Interviewer: This site on a Cdc6 C-terminal domain-containing protein mixes exposed hydrophobic side chains with acids and bases. How does a binder cover the greasy parts without burying charges unpaired?

The target is: MVAETEFDSLSLTEQLVLLAVADAHRNDETPAQTHEVRRTCRDRLADLEGDVVGTVTEADVMRSLYRLEDEGIVEEKPVDDRSPTGKGRPRYALSEPPEEVYEGVSDRLL

The starting minibinder, of 66 residues, is: SRIEERARRLAEANAPLLREAAKAGRRDAFLDYYESIEKAEENLPKEEADRFEEIAHEYLDEELAQ

This is the structural model for those sequences.
Amino acid sequence: MVAETEFDSLSLTEQLVLLAVADAHRNDETPAQTHEVRRTCRDRLADLEGDVVGTVTEADVMRSLYRLEDEGIVEEKPVDDRSPTGKGRPRYALSEPPEEVYEGVSDRLL
Amino acid sequence: SRIEERARRLAEANAPLLREAAKAGRRDAFLDYYESIEKAEENLPKEEADRFEEIAHEYLDEELAQ
């Protein structure tokens, strides 16, 4: 069920994080850890003209993922690998079709 | 360097808690750690802040791989 048709209630940082999760999904790289999401965010920012969003920290990414999870847009997934160290770091996957993400985020991020 | 030493100390101080959090799947401990990194780097120039964050995560990866 779609509660919103656009992501206007999200900050630009939150929309960038969402876009990075959608990128990971399209590349078959989900579920993604926060540092992987942050790297994708930084890569996208480096390709944008101007100062659309400032520095994106790992904390920014994880806080954004919490917000996106609250909205039902992403979901934390259990660790897929069986590791002797346990479940590992939290990982996230997209709960929406990636096409809706690309269509709904601010054009400033594209 | 001073940036590398600070990042190592932060990771070492948090490693026991984060190892237990990783085993239990308790993500709040990871957010607390990430916020500590953010606080520690808030007055650094961008390049140094990026390096601090990268090093702190590298040490965390090492601790969790054990």
């Amino acid at each position: 069920m779609v509660a919103e048709t656009e992501f206007d209630s999200l900050s630009l940082t939150e929309q960038l994080v969402l876009l990075a999760v959608a990128d990971a999904h399209r590349n078959d790289e989900t579920p993604a850890q926060t540092h992987e999401v942050r790297r994708t965010c930084r890569d996208r920012l480096a390709d944008l003209e101007g100062d659309v969003v400032g520095t994106v920290t790992e904390a920014d990414v994880m806080r954004s993922l919490y917000r996106l999870e609250d909205e039902g847009i992403v979901e934390e997934k259990p660790v897929d690998d069986r590791s002797p160290t346990g479940k590992g770091r939290p990982r996230y996957a997209l709960s929406e079709p990636p096409e809706e993400v690309y269509e709904g985020v601010s054009d400033r991020l594209l | 360097s001073r940036i590398e030493e600070r990042a190592r100390r932060l990771a070492e101080a948090n490693a026991p808690l984060l190892r237990e959090a990783a085993k239990a799947g308790r993500r709040d401990a990871f957010l607390d750690y990430y916020e500590s990194i953010e606080k520690a780097e808030e007055n650094l120039p961008k390049e140094e802040a990026d390096r601090f964050e990268e090093i702190a995560h590298e040490y965390l990866d090492e601790e969790l791989a054990q």

Designer: We can follow its three helices through substitutions, comparing each trial with the parent sequence, the best design so far. Every structure and binding effect here is computed rather than measured.

Interviewer: Is A24Y+K46R predicted to hold the target more firmly than the parent sequence does?

Designer: No, about as firmly. Binder Ala24 grazes target Lys87, while tyrosine finds no lasting partner. Binder Lys46 brushes target Thr55, while arginine sits near the target's like-charged Arg42. The binder shifts, trading contacts elsewhere, and neither substitution is kept.

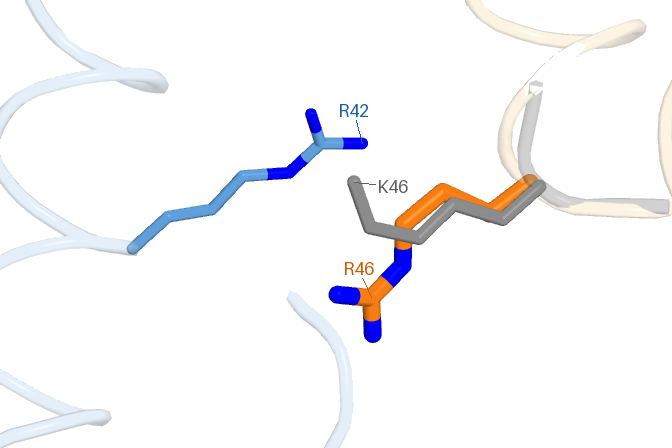
K46R near target Arg42, with the old binder laid onto the new pose, the old side chain gray, the new one orange and target residues blue. Only one of the repeated predictions is pictured each time, with dashes for its possible hydrogen bonds; the text follows the consensus of the predictions, so the two can differ.

Interviewer: Where does R2P land relative to the parent sequence?

Designer: Below it, in the prediction. Neither residue at binder position 2 engages the target, though binder Asp50 loses its salt bridge to target Arg38. Local contacts don't explain this.

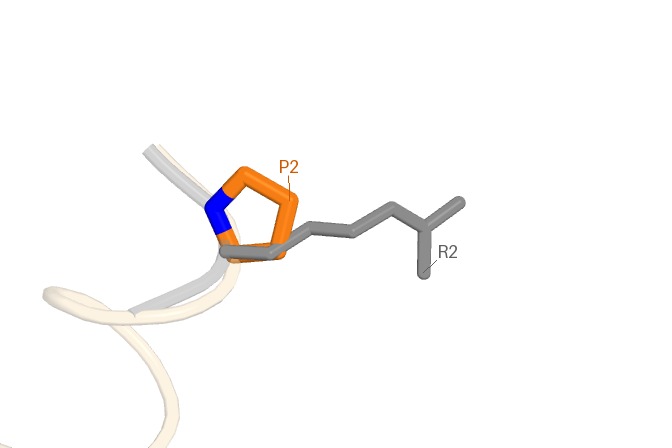
R2P, with no target residue close enough to draw.

Interviewer: Is F30L+E41I expected to bind more tightly or more loosely?

Designer: Much more loosely. Binder Phe30, in helix 2, lies against target Met62, Arg89 and Pro90, and leucine loses Arg89. Binder Ile41 gives up glutamate's faint contact with target Thr57. The broad ring may fill this surface better, but the substitutions aren't separated.

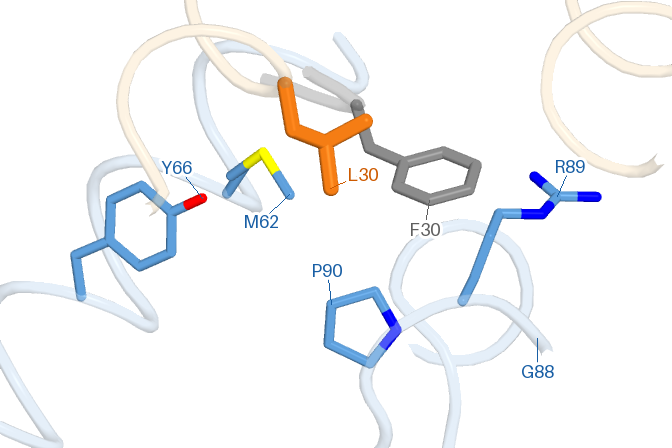
F30L with target Met62, Arg89 and Pro90.

Interviewer: True or false: E35I+L64E weakens predicted binding.

Designer: True, greatly. Binder Glu35 forms a salt bridge with target Arg63, which isoleucine cannot, and binder Leu64 only skims target Arg89. The variant can't be placed reliably, so its contacts are unknown.

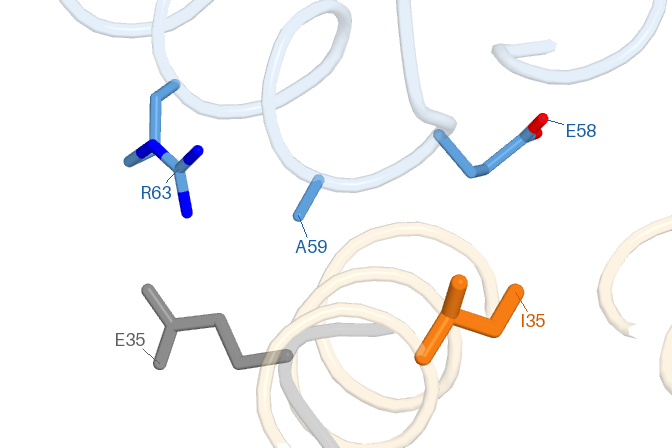
E35I laid onto the earlier pose, with target Glu58, Ala59 and Arg63.

Interviewer: What verdict would you give A24E+Y34M?

Designer: Unfavourable; predicted binding falls sharply. Binder Ala24 is peripheral, but binder Tyr34 hydrogen-bonds to target Thr34 and rests against target Glu58, Ala59 and Met62. Methionine lacks both ring and hydroxyl, a plausible cause, though no dependable complex emerges.

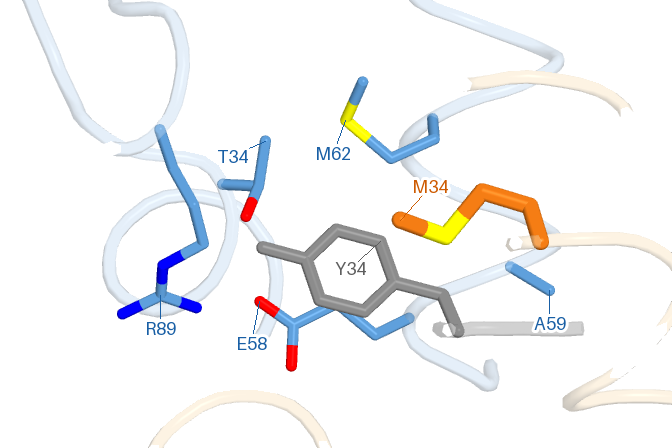
Y34M with target Thr34, Glu58, Ala59 and Met62.

Interviewer: Does H57D+L64F give a firmer modelled hold?

Designer: Yes, firmer, and it becomes the parent sequence. In helix 3, binder His57 leans on target Glu58. Aspartate instead meets target His35 and makes a salt bridge and backbone hydrogen bond with target Arg89, despite Glu58's nearby negative charge. Binder Phe64 covers target Gly88 and Arg89, a loop that leucine hardly reaches. Either substitution, or both, could supply the gain.

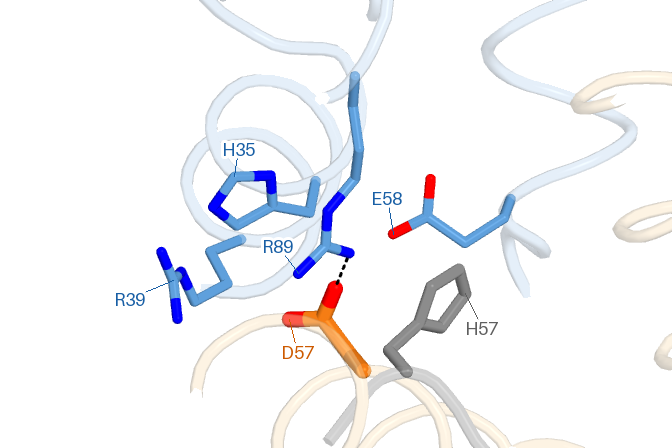
H57D with target His35, Glu58 and Arg89.

Interviewer: Where does E35P+K46E fall against this parent sequence?

Designer: Far below it, as computed, with no trustworthy placement. Binder Glu35 pairs with target Arg63, and binder Lys46 brushes target Val53 and Thr55. Proline removes that pairing and may distort helix 2, but the charge reversal could contribute.

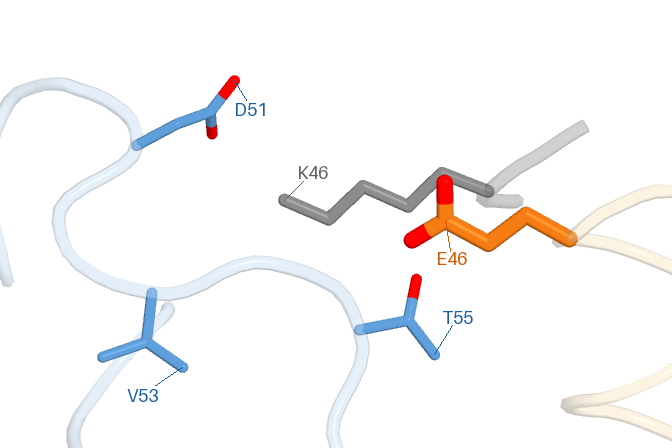
K46E laid onto the earlier pose, with target Asp51, Val53 and Thr55.

Interviewer: Does L31I tighten or loosen predicted binding?

Designer: It loosens it greatly. Binder Leu31 nestles against target Met62 and Tyr66, and isoleucine keeps both while adding target Arg63. However, the pose moves, and binder Arg27 leaves target Met62 and Glu76 for Asp70. The contacts alone don't explain so large a drop.

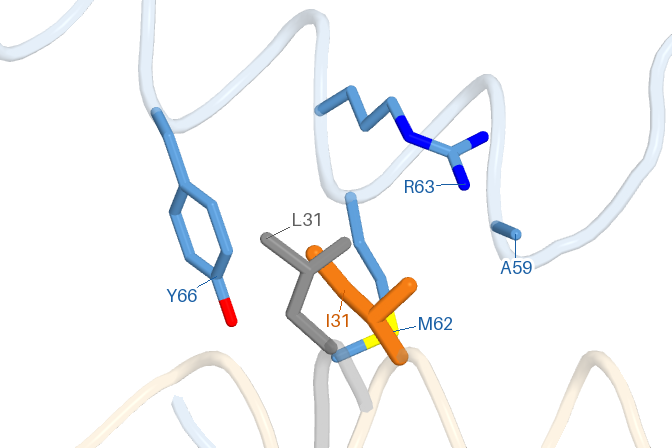
L31I with target Met62, Arg63 and Tyr66.

Interviewer: True or false: A7N makes a weaker binder in the model.

Designer: True, much weaker. Binder position 7, in helix 1, has no stable target contact either way, yet binder Arg27 again leaves target Met62 and Glu76. Asparagine suits helices less than alanine, so I suspect an effect on the fold.

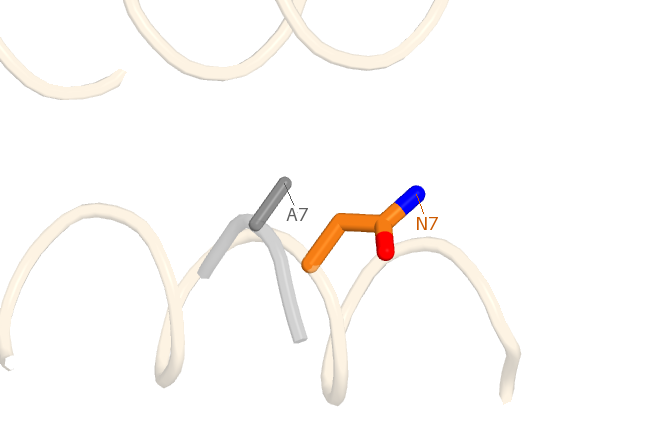
A7N, with no target residue within drawing range.

Interviewer: What is your verdict on D50S+E54A?

Designer: Unfavourable; computed binding goes down. Binder Asp50 and Glu54 form salt bridges with target Arg38 and Arg42 respectively, and neither replacement holds a contact. Binder Glu53 picks up Arg38, apparently too little compensation, while binder Tyr34 loses target Thr34 and Met62.

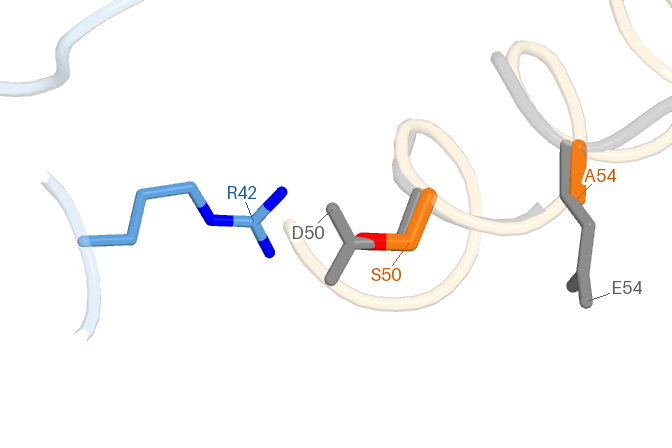
D50S+E54A with target Arg42.

Interviewer: Is the target expected to be held more firmly with R27E?

Designer: No, far less firmly. Binder Arg27 stretches across target Met62, Tyr66 and Pro90, pairs with target Glu69 and Glu76, and hydrogen-bonds to target Tyr92. Glutamate manages only a hydrogen bond to Tyr66. A shorter, negative side chain probably fits this acidic patch poorly.

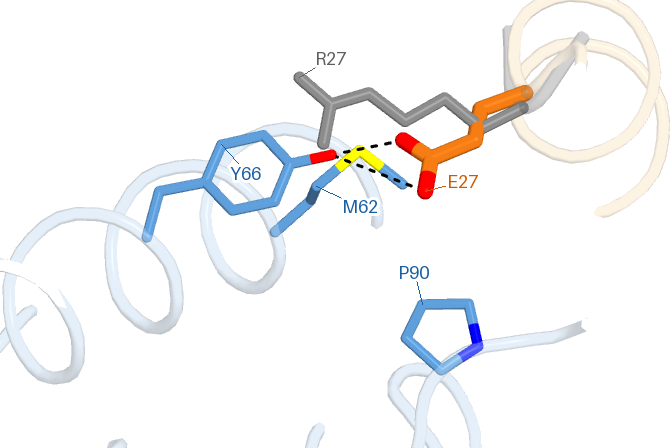
R27E with target Met62, Tyr66 and Pro90.

Interviewer: Where does Y34L stand relative to the parent sequence?

Designer: Far below it in predicted binding. Leucine retains binder Tyr34's contacts with target Glu58, Ala59 and Met62, but loses the hydrogen bond to target Thr34, and the binder shifts. Hydrophobicity alone seems insufficient; the hydroxyl, the ring or both may matter.

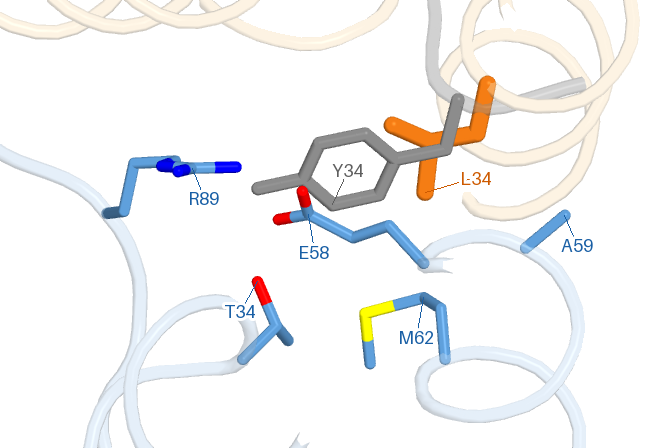
Y34L with target Thr34, Glu58, Ala59 and Met62.

Interviewer: Is Y34L+E38L modelled as tighter or looser?

Designer: Far looser, without a credible bound arrangement. Besides the tyrosine, it removes binder Glu38, which hydrogen-bonds to target Thr57 and pairs with target Arg63. Leucine can do neither, but Y34L is already costly alone, so E38L's share is unclear.

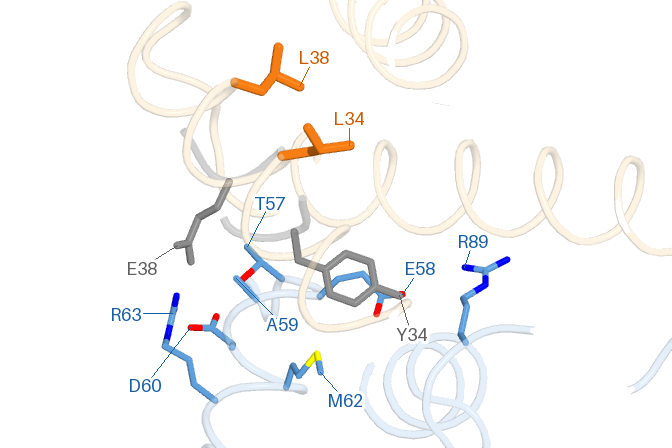
Y34L+E38L laid onto the earlier pose, with target Thr57, Ala59, Met62 and Arg63.

Interviewer: True or false: R27Y+Y34H lowers predicted affinity.

Designer: True, steeply. Tyrosine cannot reproduce binder Arg27's salt bridges to target Glu69 and Glu76, and histidine may not match binder Tyr34's reach to target Thr34. That is inference, since the variant's placement is uncertain.

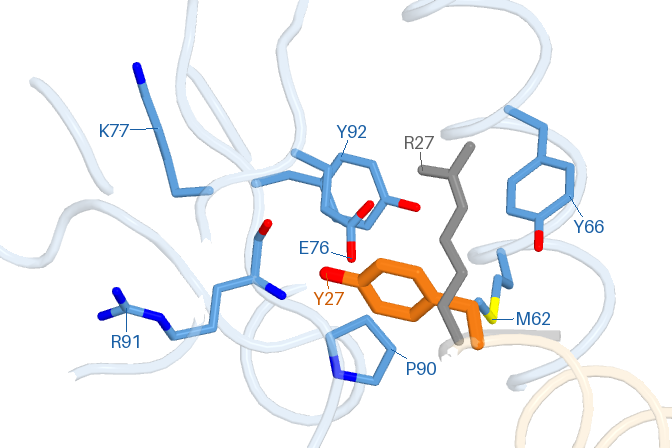
R27Y laid onto the earlier pose, with target Met62, Tyr66, Glu76 and Tyr92.

Interviewer: How would you judge L31T+K46Y?

Designer: Very unfavourable; expected binding drops, and no reliable pose appears. Threonine is smaller and more polar than binder Leu31, so it may cover target Met62 and Tyr66 poorly. Binder Lys46 makes only glancing contacts, but its replacement could also matter.

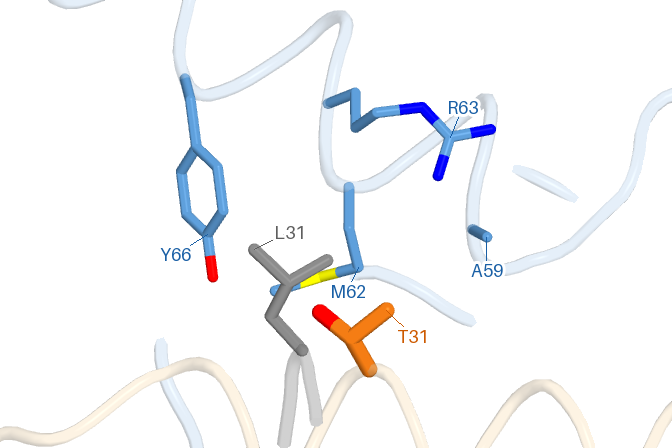
L31T with target Met62, Arg63 and Tyr66.

Interviewer: Does R6E leave the target more firmly bound in the prediction?

Designer: Yes, more firmly, and it joins the parent sequence. Neither arginine nor glutamate at this position in binder helix 1 keeps a target contact, so the interface doesn't explain the gain. Altered charge balance within the binder is one possibility.

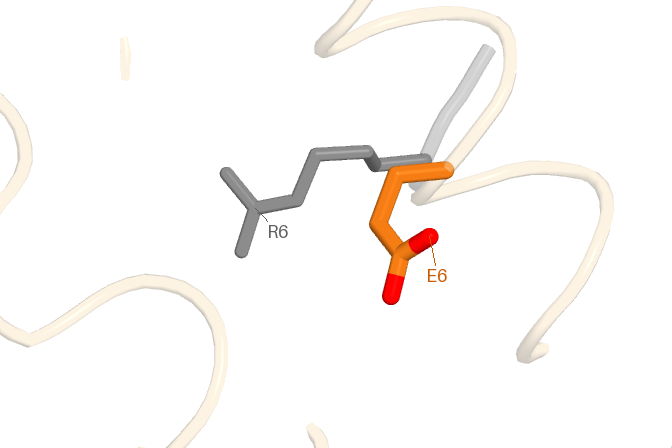
R6E, with no target residue near enough to show.

Interviewer: Where does D57H+F64L land?

Designer: Far below the parent sequence, as modelled. Restoring binder His57 exchanges aspartate's contacts with target His35 and Arg89 for packing and a hydrogen bond with target Glu58. Binder Leu64 loses phenylalanine's contact with target Gly88. This supports the Asp57 and Phe64 pair without separating them.

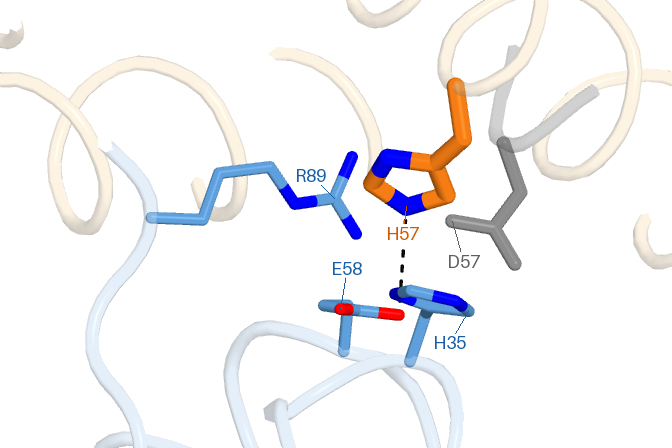
D57H with target His35, Glu58 and Arg89.

Interviewer: Is L31I+E63F predicted to bind more tightly or more loosely?

Designer: Neither; it binds about as well and isn't kept. Binder Ile31 touches target Met62 and Tyr66 as leucine does, and binder position 63 has no persistent contact either way. Binder Arg27 changes partners much as in the earlier L31I trial, so that rearrangement needn't be costly. E63F or the inherited R6E may compensate, but the contacts don't show how.

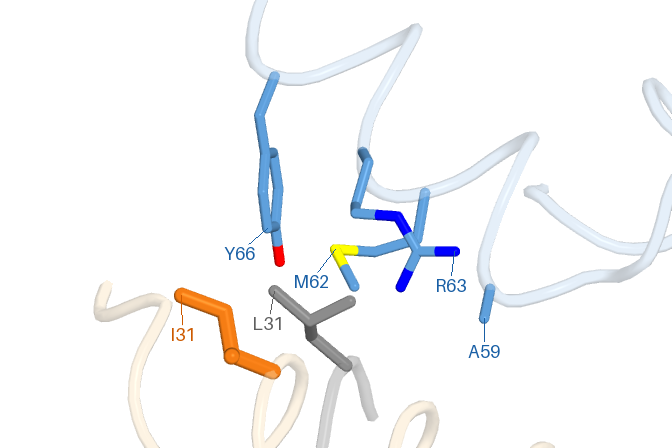
L31I with target Ala59, Met62, Arg63 and Tyr66.

Interviewer: Which design comes out best overall?

Designer: The one carrying R6E+H57D+L64F, predicted to bind far better than the start, with a confidently modelled interface.

Its sequence is: SRIEEEARRLAEANAPLLREAAKAGRRDAFLDYYESIEKAEENLPKEEADRFEEIADEYLDEEFAQ

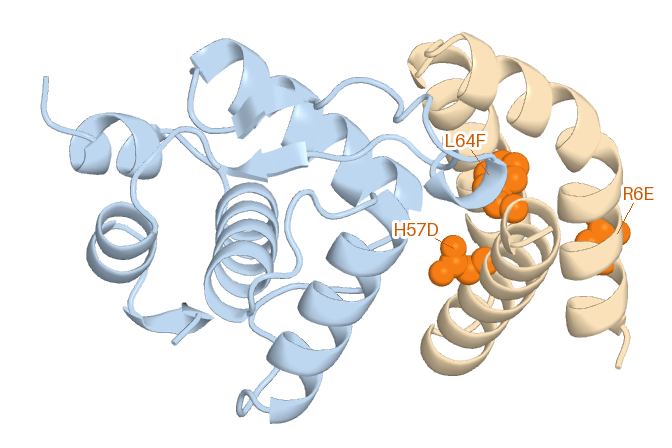
The final complex, with the target pale blue, the binder pale orange and the R6E+H57D+L64F side chains as orange spheres.

Interviewer: What does this target want from a binder?

Designer: The predictions favour a hydrophobic centre ringed by matched charges. On binder helix 2, that means aromatic Phe30, aliphatic Leu31 and Tyr34 around target Met62, with the tyrosine hydrogen-bonding to target Thr34. Binder Arg27 supplies a long cation for target Glu69 and Glu76, while binder Glu35 and Glu38 answer target Arg63.

On helix 3, they favour binder acids at 50 and 54 toward target Arg38 and Arg42, and at 57 and 61 toward target Arg89, together with binder Phe64 over target Gly88. Away from the interface, they prefer glutamate to arginine at binder position 6.

They disfavour reversing binder Arg27's charge, replacing its neighbour Tyr34 with leucine, and putting R2P or A7N into helix 1. Paired substitutions also caution against shrinking binder Phe30, making position 31 polar or stripping the interface acids, while isoleucine at 31 is a risk that appears to depend on the rest of the sequence.